# Minibinder variants against translation initiation factor 5A

The target was translation initiation factor 5A, a conserved protein that assists the ribosome in protein synthesis. Its binding site consisted mainly of β-strands and nearby loops, with hydrophobic side chains exposed among charged ones.

Target sequence: MTDEGETKKVACSSLKIGSYIVMDGAACKVVDIQVSRPGKHGHAKARITAVGLLDDKKRVEVMPGHDMVDTPIIGKKTAQVLSITGDVANVMDVDTYETFELPIPGELQGQVVEGAQVLYWQVLTERVMKQLK

Starting binder, a helical protein of 93 residues: QNYTLKEYLFIFVALLEQYELDDNNPQAQRLFRIINEYVEVKNRMVESDDDDELERLERRKQQLAQQLKRLLRQFLQQQPQRDVQYYYRLYHQ

In silico complex, binder last:
């Protein structure tokens, strides 16, 4: 199975505030966990509130405590800028030597030049330039 | 400046991810440990049917909540207030 955005499964009961979770296909960070047991003999349910890492959107899901959930593997990596065309940089990861394009966020335009190193995140299927190094 | 505990927690977690402070800020890491103890106490109270344990857990929960409000207020006062206010508004969307 080919999964370019790496995830792993963990038990819902192992989640803590600050854990990562995939909700609605988005990588999120947990900000609240509330556990309840509907009725005396019902199984525990968890109400998980999380905020999207890339979109800042608040999400809430309720699930059985025994469920397995997907967690994203977050890569915080460095790339070297090889060339710039418009608002896109062609870069090379300094460890893997893989080349790819990264959009240059507005706050970094004008600062990112050929030969610079940038921090980027690999999150699910996305690569996002975060800061100049 | 006097946010609820839920507001403090939301702003704290979102702001830490933005600034990548988790690995390089011992104050933030201490706060995560206390936050997760608070959650564990609350979850244990849901499962307990022992009145003596519930009283101990309630006292601990209140101690942790007061401690967290104080510490989170102090931490967030040290952060750029424009960003704190951004996440406060996001919480209320």
């Amino acid at each position: 199975m080919t999964d370019e955005g790496e995830t792993k499964k963990v038990a819902c009961s192992s989640l803590k505030i600050g854990s990562y979770i995939v909700m609605d296909g988005a990588a999120c960070k947990v900000v609240d966990i509330q556990v309840s047991r509907p009725g005396k003999h019902g199984h525990a349910k968890a109400r998980i509130t999380a905020v999207g890492l890339l979109d800042d959107k608040k999400r809430v899901e309720v699930m059985p405590g025994h469920d397995m959930v997907d967690t994203p593997i977050i890569g915080k990596k460095t790339a070297q800028v090889l060339s710039i065309t418009g608002d896109v940089a062609n870069v090379m990861d300094v460890d893997t030597y893989e080349t790819f394009e990264l959009p240059i966020p507005g706050e970094l335009q004008g600062q990112v030049v050929e030969g610079a190193q940038v921090l980027y995140w690999q999150v699910l299927t996305e690569r996002v330039m975060k800061q100049l190094k | 400046q006097n946010y609820t505990l839920k507001e403090y927690l939301f702003i704290f977690v979102a702001l830490l991810e933005q600034y990548e402070l988790d690995d390089n800020n011992p104050q933030a890491q201490r706060l995560f440990r206390i936050i997760n103890e608070y959650v564990e106490v609350k979850n244990r109270m849901v499962e307990s049917d022992d009145d003596d344990e519930l009283e101990r857990l309630e006292r601990r929960k209140q101690q942790l909540a007061q401690q967290l409000k104080r510490l989170l207020r102090q931490f967030l006062q040290q952060q750029p207030q424009r960003d704190v206010q951004y996440y406060y508004r996001l919480y209320h969307q």

All structures and effects described here were predicted by a structural model, and none was verified by experiment. Each variant was made from, and compared with, the baseline, meaning the best design up to that point.

1. Y86T replaced a tyrosine in binder helix 4 that lay against target Asp56 and hydrogen-bonded to it. With this mutation, affinity was predicted to hold steady, and the baseline stood. Thr86 made no lasting contact, suggesting that the tyrosine's hydrogen bond contributed little.

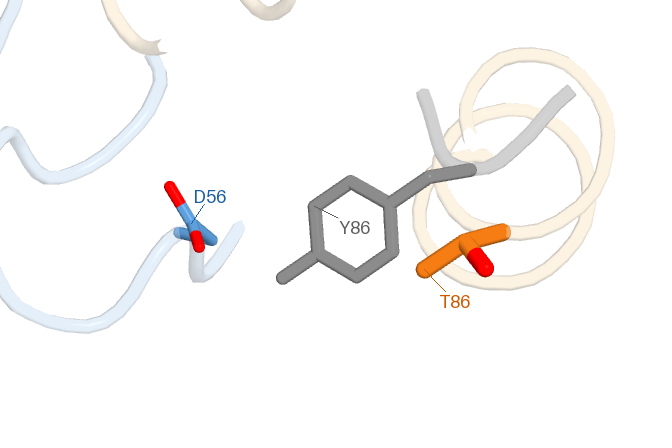
Y86T near target Asp56, with the old side chain in gray, the new one in orange and the target in blue. Each close-up shows one of several predicted models, with close polar atoms joined by dashes; the description keeps to bonds found in a majority of the models.

2. E20N changed a binder loop glutamate that only grazed target Lys76, Leu119 and Trp121. With E20N included, the binder was predicted to outbind the baseline, and replaced it. Asn20 hydrogen-bonded to target Lys76 and rested on Leu119. A shorter, neutral side chain may have suited this partly hydrophobic spot.

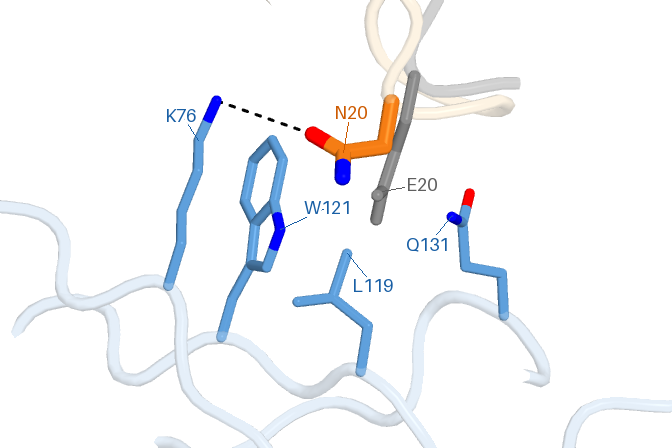
E20N with target Lys76, Leu119, Trp121 and Gln131.

3. N43R altered a helix 2 asparagine that sat against target Val35. Its modelled effect was to strengthen binding, so it was kept. Arg43 retained that contact and hydrogen-bonded to the backbone of target Ser13 and Leu15, probably because its length brought donor groups within reach.

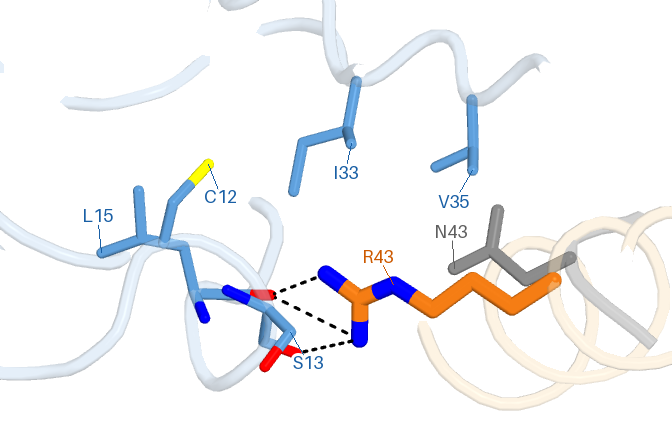
N43R with target Ser13, Leu15 and Val35.

4. F32Y added a hydroxyl to a helix 2 ring that touched target Ile17. Per the model, it probably raised affinity, and it was carried forward. Tyr32 covered target Ile17 and Gly18 and hydrogen-bonded to Lys29, apparently adding a polar contact at no cost to packing.

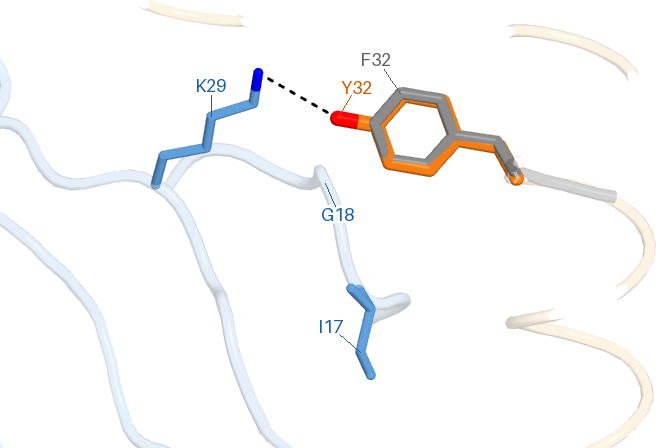
F32Y with target Ile17, Gly18 and Lys29.

5. Y91F removed the hydroxyl from a helix 4 residue whose backbone hydrogen-bonded to target Lys58. Predicted recognition of the target was intact, and the baseline stayed. Phe91 made the same bond, as expected of a contact that did not use the side chain.

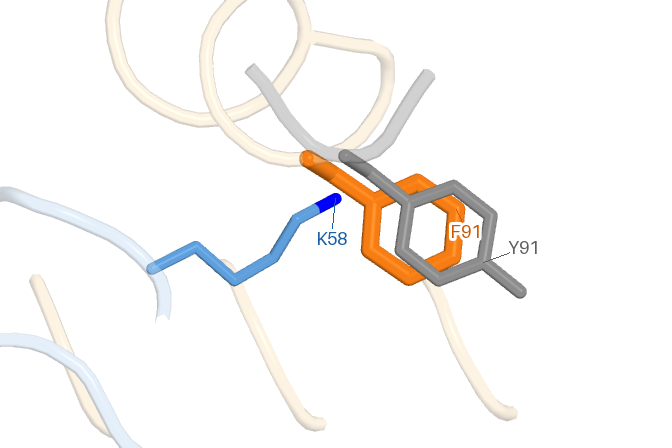
Y91F with target Lys58.

6. F10Y/N36R changed Phe10 in helix 1, which packed against target Val31, Val51 and Lys58, and Asn36 in helix 2, which touched target Lys16 and Ile17 and hydrogen-bonded to the latter's backbone. With both mutations, predicted affinity fell steeply, and the pair was dropped. The binder could not be placed reliably, leaving no contacts from which to assign blame.

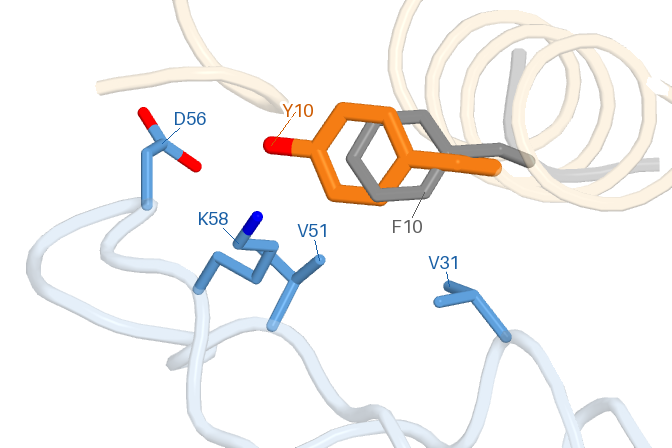
F10Y with target Val31, Val51, Asp56 and Lys58.

7. L9I exchanged a helix 1 leucine that scarcely reached target Ile17 and Val31. With this mutation, the binder was expected to outperform the baseline, and it was adopted. Ile9 packed against target Ile17, and the backbone of binder Leu90 gained a hydrogen bond to target Lys58. Isoleucine's different branching probably fitted the hydrophobic patch more closely.

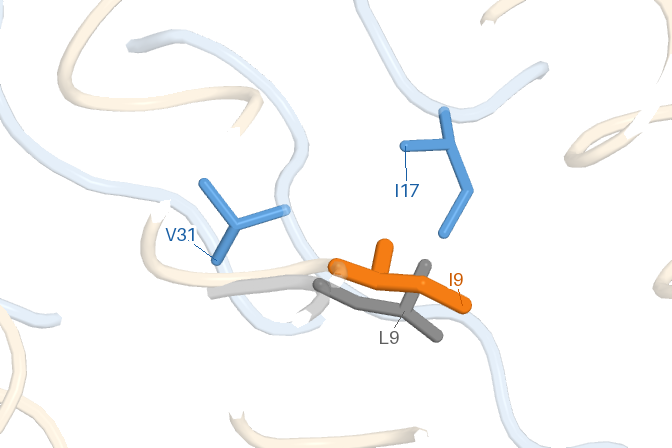
L9I with target Ile17 and Val31.

8. E17K/D23H replaced two binder acids. Glu17, in helix 1, formed salt bridges with target Lys29 and Lys130, hydrogen-bonded to Tyr20 and touched Leu53, while binder loop residue Asp23 paired with target Lys76. The computed effect was much weaker binding, and the variant was discarded. The binder took a different pose, with Lys17 brushing target Thr99 and His23 lacking a steady partner. Losing two acids and adding a positive charge beside the target's lysines was the likely cause.

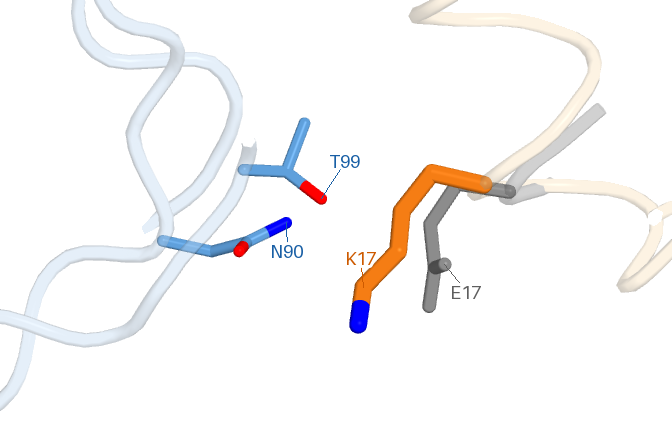
E17K with target Asn90 and Thr99, the old binder superimposed on the new pose.

9. F10Y/D49L changed the ring lying on target Val31, Val51 and Lys58, along with a loop aspartate paired with target Arg37. Per the model, affinity probably did not change, and neither mutation was kept. Tyr10 had the same partners, Leu49 had none, and binder Leu90 lost its bond to target Lys58. The salt bridge appeared dispensable.

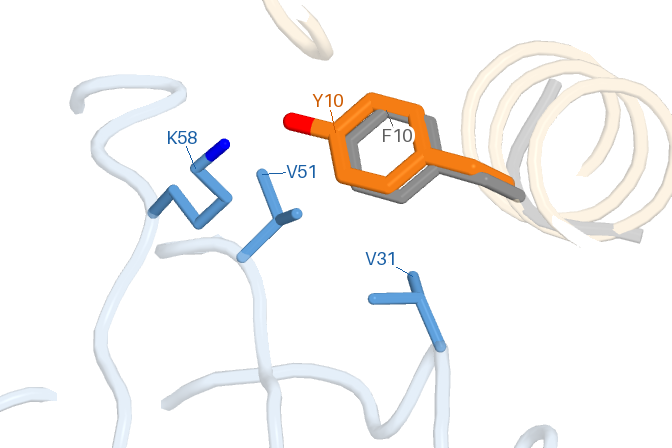
F10Y with target Val31, Val51 and Lys58.

10. L16V/E17V altered two helix 1 neighbours: Leu16, in marginal contact with target Lys29, and Glu17, bonded to target Tyr20, Lys29 and Lys130. Predicted recognition was far poorer, and the baseline remained. Val16 stayed marginal, while Val17 packed against target Lys29, Leu53 and Trp121. Binder Asp22 picked up a hydrogen bond to target Tyr20, and binder Leu90 lost its backbone bond. Packing probably could not replace the glutamate's polar bonds, although two β-branched residues may also have strained the helix.

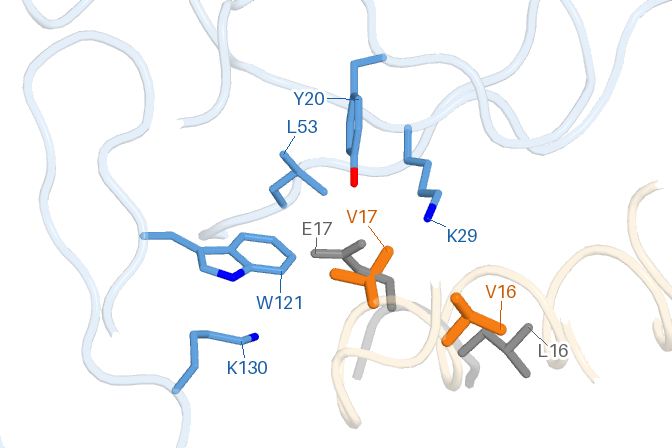
L16V/E17V with target Tyr20, Lys29, Leu53, Trp121 and Lys130.

11. N20G removed a loop side chain that by now lay against target Lys130 and hydrogen-bonded to Gln131. With glycine there, affinity was predicted to fall, so Asn20 stayed. Gly20 only skimmed target Pro105 and Lys130. The lost hydrogen bond and a more flexible loop could both have contributed.

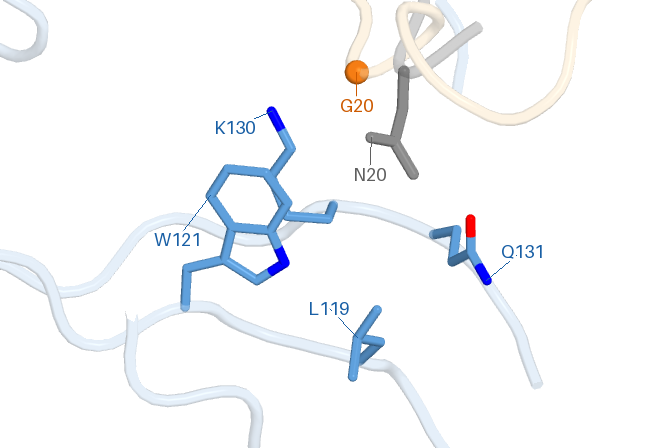
N20G with target Leu119, Trp121, Lys130 and Gln131.

12. V46S/L90I changed Val46 in helix 2, which covered target Val35, Ser36 and Arg37, and Leu90 in helix 4, whose backbone bonded to target Lys58. The variant was predicted to track the baseline closely and was not adopted. Both new residues made only faint contact, and binder Val39 and Asp49 parted from target Ile33 and Arg37, respectively. A new hydrogen bond from binder Tyr87 to target Asp56 may have compensated, or the lost contacts mattered little.

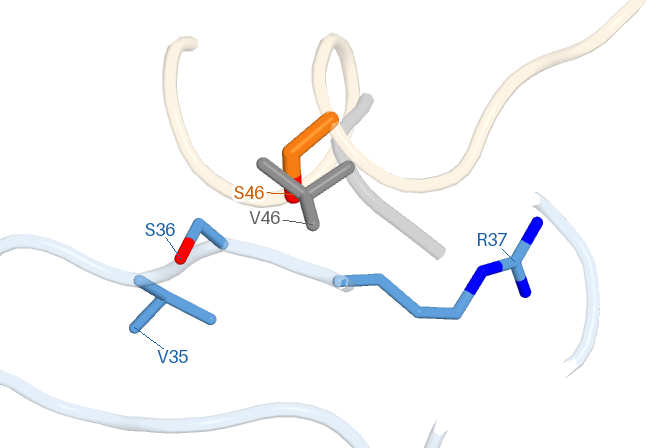
V46S with target Val35, Ser36 and Arg37.

13. N20R/Y86I replaced the loop asparagine contacting target Lys130 and Gln131 and the helix 4 tyrosine bonded to target Asp56. The pair weakened modelled binding and was set aside. Arg20 hydrogen-bonded to the backbone of target Lys130 but brought like charges together. Ile86 had no stable contact, and binder Glu17 no longer packed against target Tyr20. Since Y86T had been tolerated, repulsion at Arg20 was a plausible but unisolated cause.

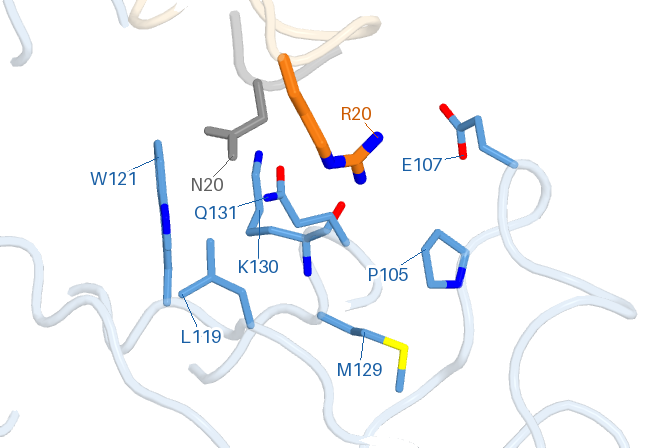
N20R with target Glu107, Lys130 and Gln131.

14. I35K put a charge in place of a helix 2 isoleucine resting on target Ile17. Per the model, it probably lowered affinity sharply, and it was rejected. The binder shifted to another pose, where Lys35 grazed target Thr96 and Tyr97. The original patch presumably could not accommodate a lysine.

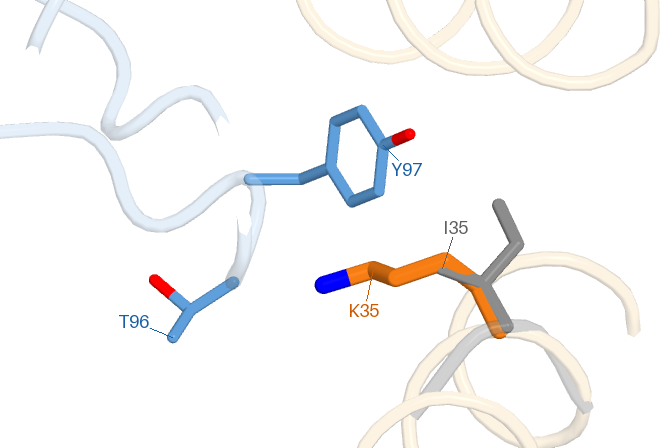
I35K with target Thr96 and Tyr97, the old binder superimposed on the new pose.

15. F10Y, now alone, modified the ring against target Val31, Val51 and Lys58. Computed recognition was about the same, and Phe10 stayed. Tyr10 kept both valines, binder Lys6 gained a salt bridge with target Asp32, and binder Leu90 and Gln93 lost backbone bonds to target Lys58. This tolerance pointed to N36R as the likelier problem in variant 6, although that baseline lacked L9I.

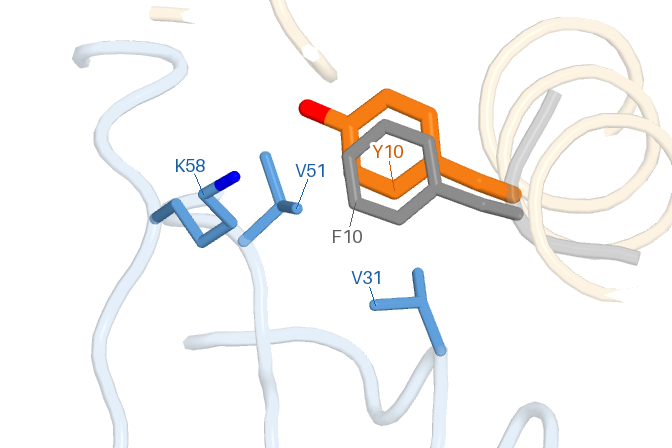
F10Y with target Val31, Val51 and Lys58.

16. K6H swapped a helix 1 lysine that hydrogen-bonded to target Gln34. With histidine there, affinity was expected to hold level, and the baseline was retained. His6 bonded to the same glutamine, so the lysine's charge seemed unnecessary.

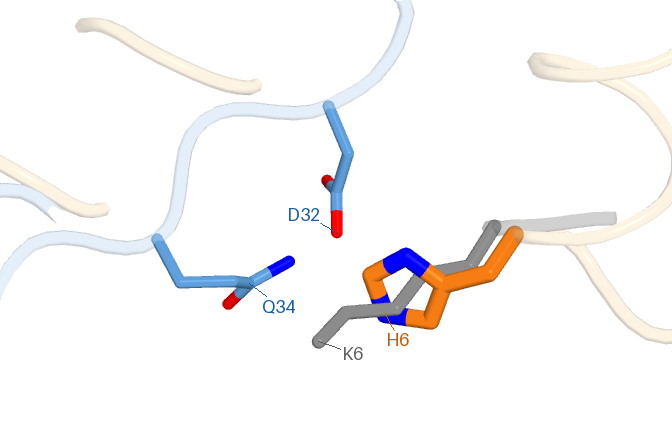
K6H with target Asp32 and Gln34.

17. L16A/Y87H changed Leu16 in helix 1 and Tyr87 in helix 4, which lightly touched target Lys29 and Asp56, respectively. With both included, the binder was predicted to outbind the baseline and took its place. Ala16 remained marginal and His87 had no steady partner, so their own contacts did not explain the gain. However, binder Gln18 and Tyr19 now packed against target Glu107, with Gln18 also hydrogen-bonding to it. An indirect adjustment seemed likely, attributable to either mutation or both.

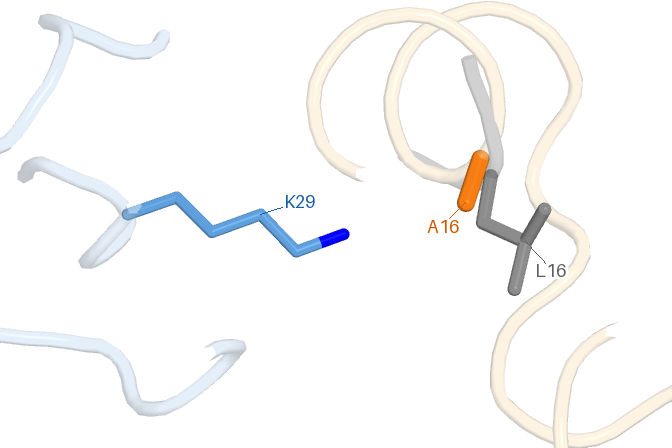
L16A with target Lys29.

18. Q18M replaced the helix 1 glutamine bonded to target Glu107. Its predicted effect was to weaken binding greatly, so Gln18 was kept. Met18 still touched the glutamate but made no hydrogen bond, and binder Asn24 lost its bond to target Gln131. These losses apparently outweighed the relief of a like-charge contact between binder Asp83 and target Glu107.

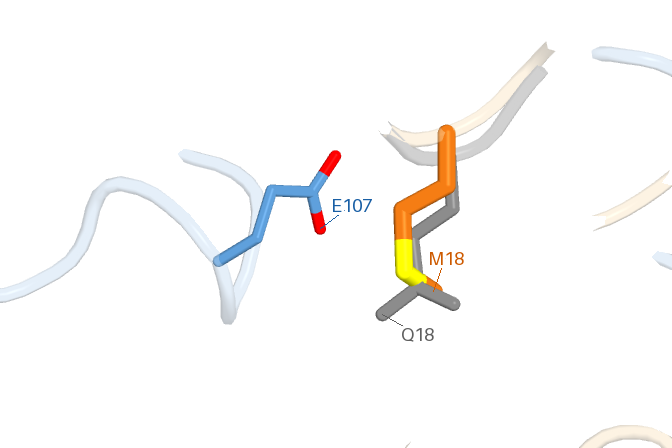
Q18M with target Glu107.

19. V13W enlarged a helix 1 valine seated on target Lys29 and Val31. Per the model, it probably cut affinity severely, and it was not kept. Trp13 touched target Lys29, Val30, Val31 and Val51 and hydrogen-bonded to the Val30 backbone. Meanwhile, binder Phe10 lost target Val51, and binder Glu17 lost its hydrogen bond to target Tyr20 and its packing against Lys29. The bulky ring seemed to make its contacts at its neighbours' expense.

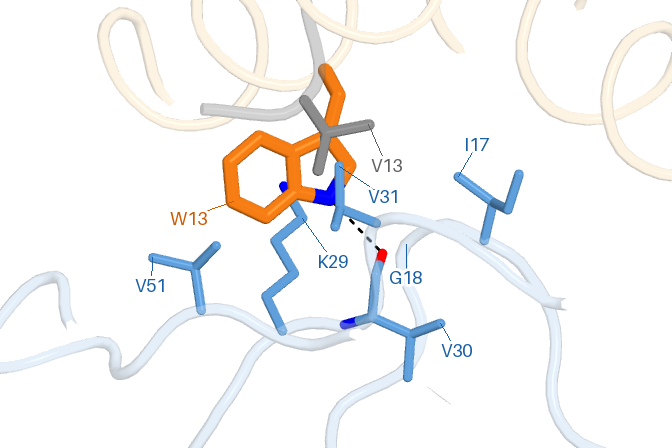
V13W with target Lys29, Val30, Val31 and Val51.

The best design was variant 17, which carried L9I/L16A/E20N/F32Y/N43R/Y87H. It was predicted to bind far better than the starting binder, and its interface was modelled with confidence.

Final sequence: QNYTLKEYIFIFVALAEQYNLDDNNPQAQRLYRIINEYVEVKRRMVESDDDDELERLERRKQQLAQQLKRLLRQFLQQQPQRDVQYHYRLYHQ

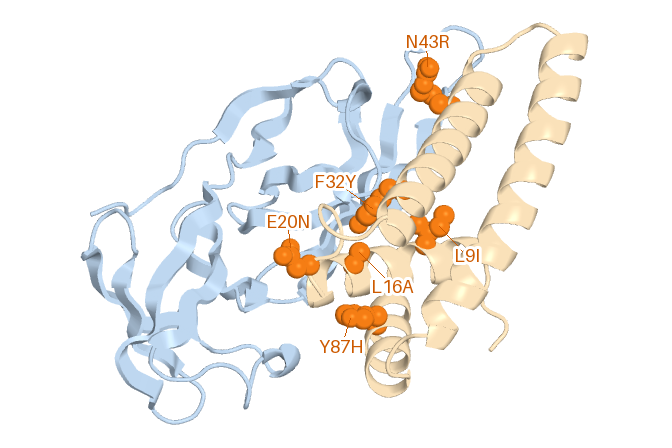
The final complex, with the target in pale blue, the binder in pale orange and side chains that differ from the start as orange spheres.

Overall, the predictions favored a binder whose helices 1 and 2 fitted closely over target Ile17, Val31 and Val51. On the binder, this meant isoleucine at positions 9 and 35, a compact valine at 13 and either phenylalanine or tyrosine at 10. Around that core, they favored Glu17 facing target Lys29 and Lys130, Tyr32 reaching target Lys29, and neutral amides at binder positions 18, 20 and probably 36. Arginine was preferred at 43, although its bonds to the target backbone were absent from the final model.

Binder positions 6, 46, 49, 86, 90 and 91 tolerated the substitutions tried. The changes to avoid, as modelled, were a charge at 35, bulk at 13, a nonpolar side chain at 18 and glycine at 20. Paired mutations also argued, less directly, against removing the acid at 17 or placing arginine at 20 or 36.